User: Which surface does this nanobody cover on its target, a bacterial DUF4280 domain-containing protein?

Target: MGSFILQFGCTILCPHGGVTNVVTTNSRVRVSGSFALLATDTYTITGCPFTTPAGSHPCVTIQWQNEAKRVKVSGNPVLLQTSIGLCKAADGVVQGTALITGVQTRVRGM

Starting nanobody: EVQLVESGGGLVEAGGSLRLSCVASGLTSNTLMLAWFRQVPGQEREFVSHIILIFGSTYYADSVKGRFTISRDNAKNAMYLQMNELKPDDTAVYYCAARNFTNTGSGGYKAYDFWGQGTQVTVSS

Folding the sequences together gives this model.
């Protein structure tokens, strides 16, 4: 049955409220009028306020899991609403999973 | 413009409870989250709790988890901090803060765009 494809313009946050900005290489495949997001695009988190006792430790990037197995753009899997975004600090520590909303509800993929 | 007004501070005995209110006006679709911070003189503002508006998800500092509850009433444009089992170490000026989606700052309070005037909470032993 598949899951809804994530598109440019959806909202992706780390659990601490850092906002994700996406640089996509996809200029071909659209869902609901916006380009589909690829697992291989660049996902940068800004404004994460997370701190530890040692000081500021913000999430800065996302590593994706459970991306589409069948739907690809130029060999790159698209992201689905069910994909898991691991939010990482600059030292590589995973600090939670991404919160995703604003996903279009017309187009599914596997 | 976002404006934040805190109220509900006061003097309370250890083990007691207080409920702080923050009336928030001027919120827009660019407003991402609201938070509570606190400050003891001579120290930087310390994170207490936040709520992410579009998800309703909440997060707490370890020092207050299980004792404090953040909540929101959209109809009244208000955010609350229910503080239970108060300790003398909770004595501080409590601030309401708001952060826009567009804020690229990092590191605790520096990631917030708007601040209230603060309300004093004093917990006596």
């Amino acid at each position: 049955m598949g899951s809804f494809i994530l598109q440019f313009g959806c909202t992706i946050l780390c659990p601490h409220g850092g906002v994700t900005n996406v640089v996509t290489t996809n200029s071909r495949v659209r869902v609901s009028g916006s380009f589909a997001l690829l697992a291989t695009d660049t996902y940068t988190i800004t404004g994460c306020p997370f701190t530890t006792p040692a000081g500021s430790h913000p999430c800065v990037t996302i590593q994706w899991q459970n991306e589409a197995k069948r739907v690809k753009v130029s060999g790159n899997p698209v992201l689905l609403q069910t994909s898991i975004g691991l939010c990482k600090a600059a030292d590589g520590v995973v600090q939670g999973t991404a919160l995703i909303t604003g996903v279009q509800t017309r187009v599914r993929g596997m | 413009e976002v404006q934040l007004v805190e109220s509900g501070g006061g003097l309370v005995e250890a083990g007691g409870s207080l409920r702080l209110s923050c009336v928030a006006s001027g919120l827009t679709s660019n407003t991402l989250m609201l938070a509570w911070f606190r400050q003891v003189p001579g120290q930087e503002r310390e994170f207490v709790s936040h709520i992410i508006l579009i998800f309703g998800s909440t997060y707490y500092a370890d020092s207050v988890k299980g004792r404090f509850t953040i909540s929101r009433d959209n109809a009244k444009n208000a955010m609350y901090l229910q503080m239970n089992e108060l300790k003398p170490d909770d004595t501080a000026v409590y601030y309401c803060a708001a952060r826009n989606f567009t804020n690229t700052g990092s590191g605790g309070y520096k990631a917030y765009d708007f601040w209230g005037q603060g309300t004093q909470v004093t917990v006596s032993s």

Model: It covers a patch of strands and loops. Numbering each chain sequentially, binder L32, M33 and H50 gather around target L13, H16 and G17. Binder F55 lies against target L13, L99, I100 and T101, and binder Y59 against target H16 and F50, while CDR3 follows the target from T46 to P49. All structures and binding outcomes here are computed predictions, not measurements.

User: What does the substitution I54F do in the binder's CDR2?

Model: I54F is expected to hurt badly. Isoleucine only grazes target T11 and T101, and with phenylalanine no reliable complex is predicted. The ring may be too bulky for this edge.

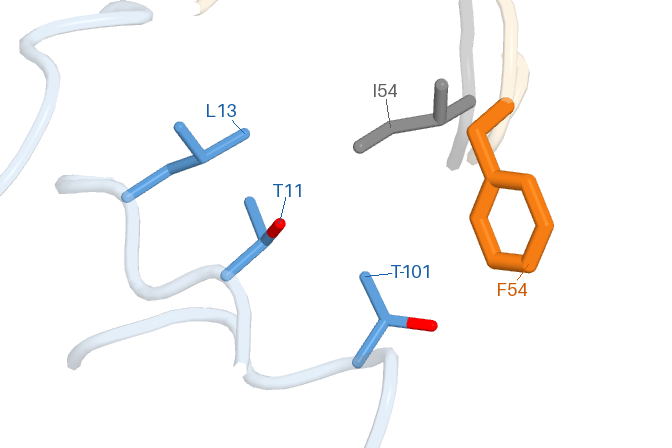
I54F, with the old side chain gray, the new one orange, and target T11, L13 and T101 blue. Throughout, dashed lines are the polar contacts of just the one model drawn; the text follows the consensus of the predictions, so the two can differ.

User: And A111I, in CDR3?

Model: A111I is expected to hurt. Alanine lightly touches target G47 and P49, whereas the variant's placement is uncertain, perhaps because a branched side chain lacks room.

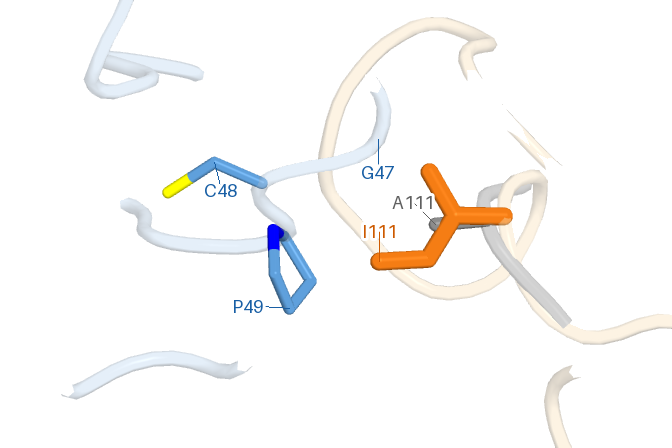
A111I overlaid on the earlier pose, beside target G47, C48 and P49.

User: How about R99T?

Model: Expect R99T to hurt severely. This CDR3 arginine hydrogen-bonds to the backbone of target G17 and G47, bridging two segments. Threonine is probably too short for that, and the variant has no dependable pose.

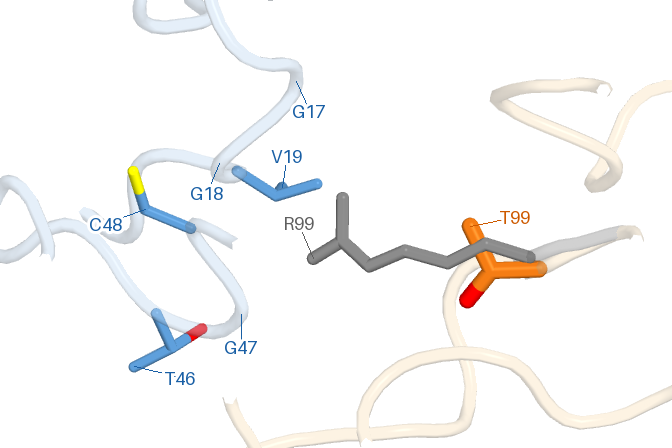
R99T overlaid on the earlier pose, near target G17, V19, T46 and G47.

User: What happens with N103L?

Model: N103L is expected to hurt greatly. The CDR3 asparagine merely brushes target G47, yet leucine leaves the binding mode unresolved. So faint a contact does not explain the loss.

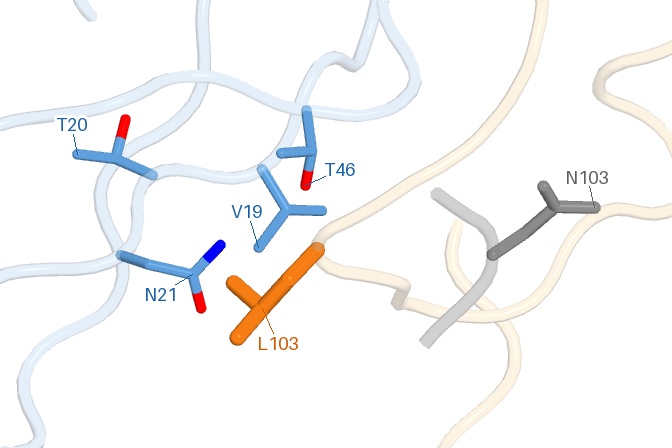
N103L overlaid on the earlier pose, near target V19, T20, N21 and T46.

User: And S106A, further along that loop?

Model: S106A is expected to hurt. Serine skims target C48 and S56, and with alanine the nanobody cannot be placed reliably. Shortening the side chain may remove an already marginal contact.

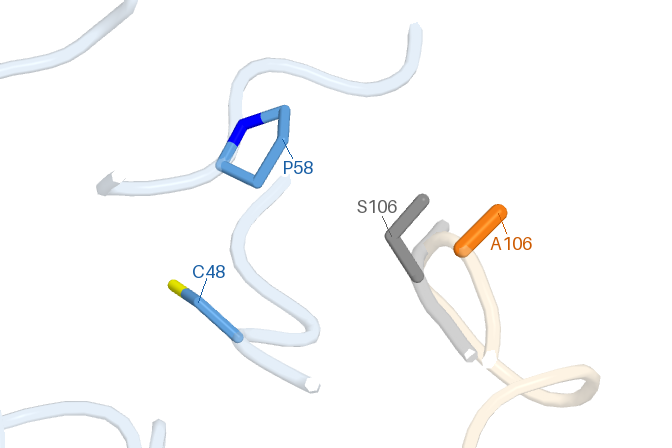
S106A overlaid on the earlier pose, beside target C48 and P58.

User: What does N100G do?

Model: N100G is expected to help, and it becomes the running best. Neither residue steadily contacts the target. Elsewhere, binder T104 gains a backbone-to-backbone hydrogen bond with target G47, while binder F101 loses its contact with target T11. Glycine's flexibility may let CDR3 settle differently.

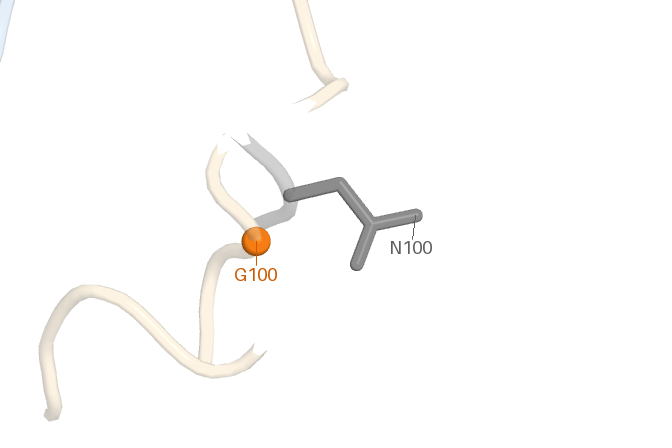
N100G, with no target residue close enough to draw.

User: On that background, what about S106V?

Model: S106V is expected to help and is carried forward. Serine only skirts target C48, P49, S56 and P58, whereas valine rests against target G47 and P58. Its methyl groups plausibly fill space beside the proline ring.

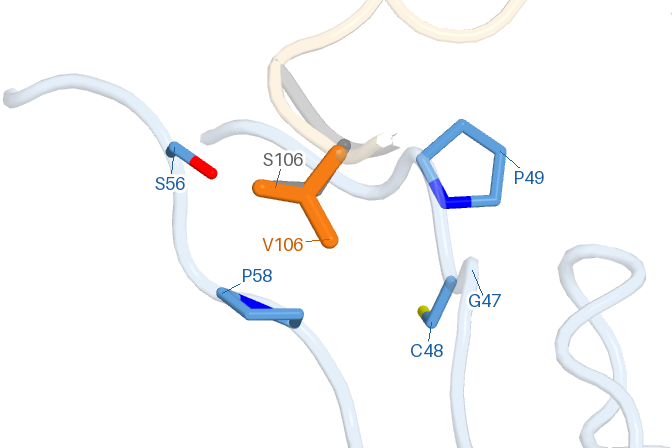
S106V among target G47, C48, P49, S56 and P58.

User: How does H50F fare in CDR2?

Model: H50F is expected to hurt sharply. In the running best, histidine lies against target H16 and hydrogen-bonds to the backbone of target P15. Phenylalanine keeps a ring but cannot make that bond, which may be why no convincing complex emerges.

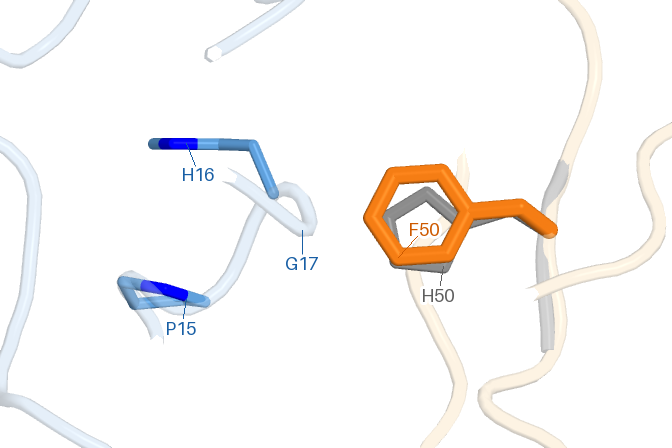
H50F overlaid on the earlier pose, beside target P15, H16 and G17.

User: And L32N, in CDR1?

Model: Expect L32N to hurt a great deal. Leucine's packing against target G17 gives way to a hydrogen bond with that residue's backbone, and binder I52 also gains contact there. However, binder T104 loses its packing against target T46, and binder G107 its backbone hydrogen bond to target S56. The new bond apparently cannot repay these losses.

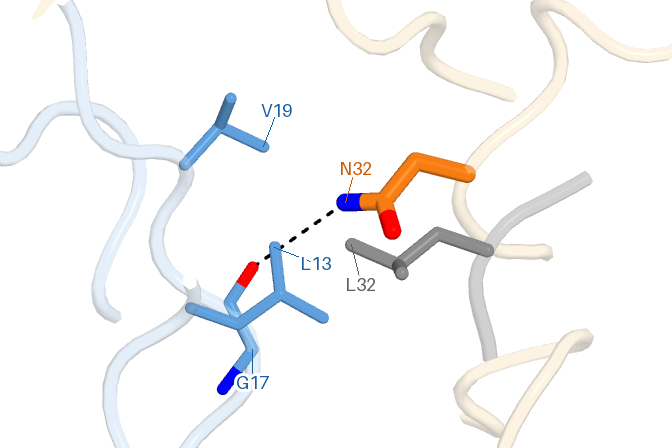
L32N beside target L13, G17 and V19.

User: What about G105P, in CDR3?

Model: G105P is expected to hurt heavily. Glycine hardly meets target G47 and C48, and the proline variant has no trustworthy pose. Proline restricts the backbone and removes its amide hydrogen, either of which could disturb the loop.

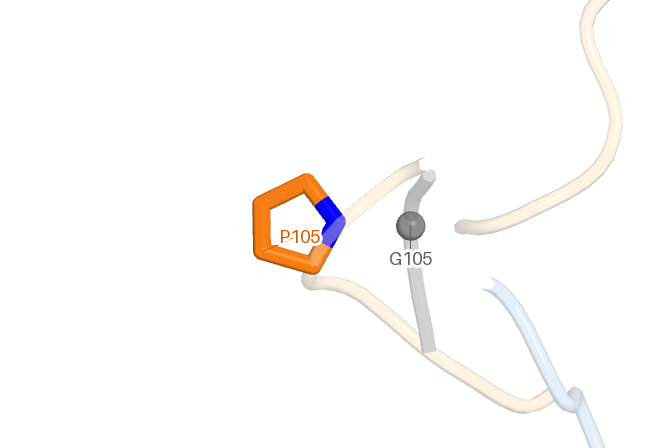
G105P overlaid on the earlier pose, with no target residue near enough to show.

User: And G105K, at the same position?

Model: G105K is expected to help, so it joins N100G+S106V in the running best. Lysine grazes target G47 and C48 just as glycine does, leaving the gain unexplained by contacts. The position evidently does not require glycine.

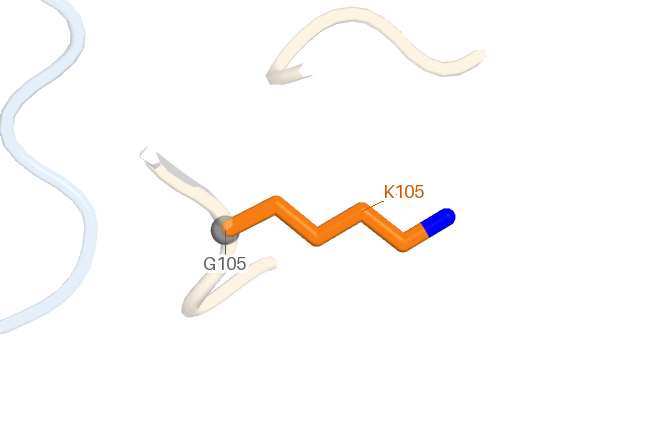
G105K, with no target residue within drawing range.

User: What does V106R do?

Model: V106R is expected to hurt badly. Valine fits against target G47 and P58, but arginine leaves the nanobody's placement in doubt. Its length or positive charge may suit this spot poorly.

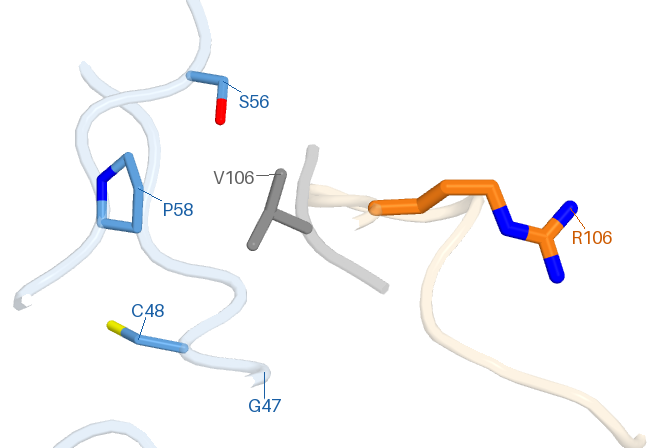
V106R overlaid on the earlier pose, near target G47, C48, S56 and P58.

User: How about T104K?

Model: Expect T104K to hurt greatly. This CDR3 threonine sits against target T46, and no reliable arrangement is predicted with lysine. A long, charged chain may be unable to reproduce that compact contact.

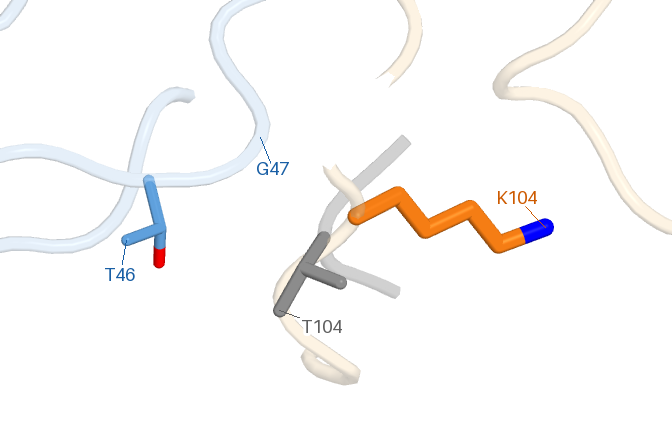
T104K overlaid on the earlier pose, beside target T46 and G47.

User: And G108T?

Model: G108T is expected to hurt severely. The backbone of this CDR3 glycine hydrogen-bonds to that of target P49, while the variant finds no clear binding mode. A branched side chain could obstruct the close approach or disfavor the necessary backbone shape.

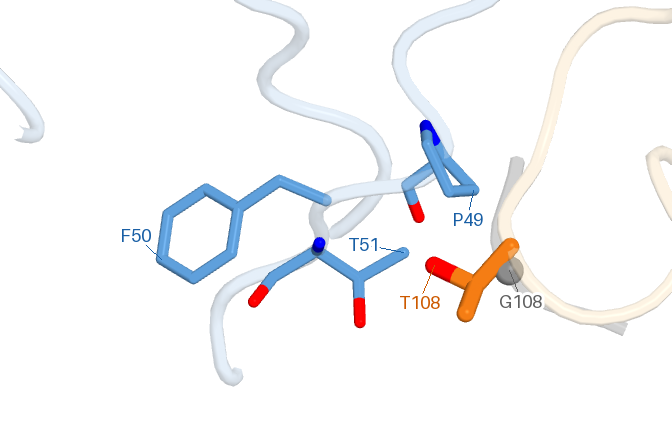
G108T overlaid on the earlier pose, beside target P49, F50 and T51.

User: What comes of the T104I trial?

Model: T104I is expected to hurt a great deal. Isoleucine lies against target T46 just as threonine does, so the contacts offer no explanation. Taken with T104K, it suggests that threonine's small size or hydroxyl matters.

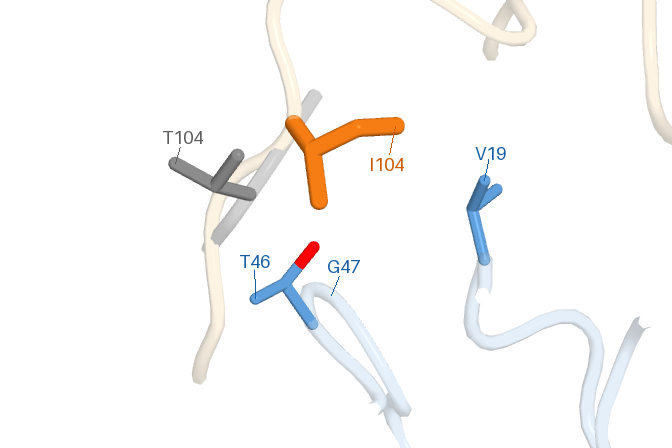
T104I near target V19, T46 and G47.

User: What about Y59R, in CDR2?

Model: Y59R is expected to make little difference, and tyrosine stays. Tyrosine contacts target H16 and F50, whereas arginine contacts target P15 and H16, possibly an even trade.

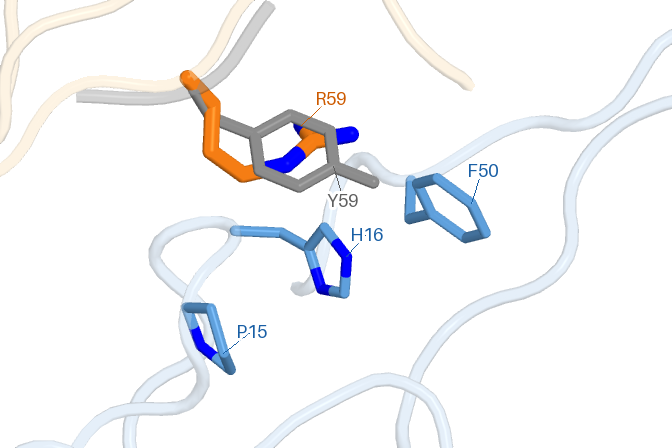
Y59R beside target P15, H16 and F50.

User: And V106E?

Model: With V106E, binding is expected to stay about the same, so the running best keeps valine. Glutamate meets target G47 and P58 as valine does, perhaps through its methylene groups. Reaching this patch may matter more than being wholly nonpolar.

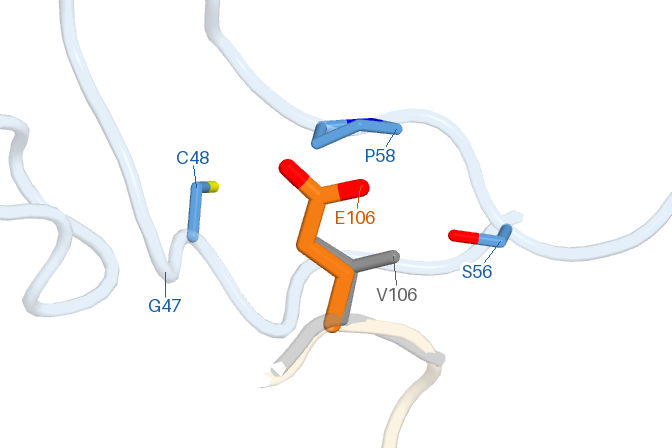
V106E among target G47, C48, S56 and P58.

User: Which design is best overall?

Model: It carries N100G+G105K+S106V, all in CDR3. Together these substitutions are expected to help greatly relative to the start, and the interface is predicted with confidence.

Final nanobody: EVQLVESGGGLVEAGGSLRLSCVASGLTSNTLMLAWFRQVPGQEREFVSHIILIFGSTYYADSVKGRFTISRDNAKNAMYLQMNELKPDDTAVYYCAARGFTNTKVGGYKAYDFWGQGTQVTVSS

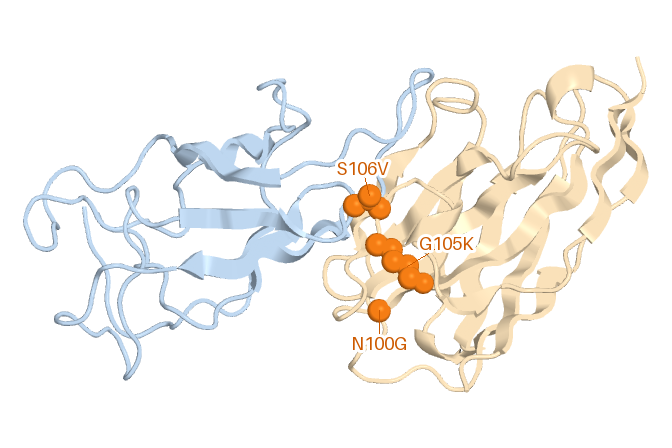
The whole final complex, with the target pale blue, the binder pale orange and the side chains changed by N100G+G105K+S106V as orange spheres.

User: What does this target want from a binder?

Model: The predictions favor hydrogen bonds to its exposed backbone: from the long binder R99 to target G17 and G47, from the polar ring of binder H50 to target P15, and from the backbone of binder G107 and G108 to target S56 and P49, respectively.

Packing surrounds those bonds. Binder L32 and M33 cover target G17, and binder F55 covers target L13 and L99 through T101, though no trial probes M33 or F55. Small side chains, binder T104 and A111, suit target T46 and P49. Binder position 106 favors a medium-sized valine or glutamate against target G47 and P58, while 59 accepts tyrosine or arginine. Binder G100 and K105 are favored despite little direct contact.

On the binder, the predictions argue against added bulk at 54, 104, 108 and 111, proline at 105, alanine or arginine at 106, asparagine at 32, leucine at 103, and giving up the hydrogen-bonding side chains at 50 and 99.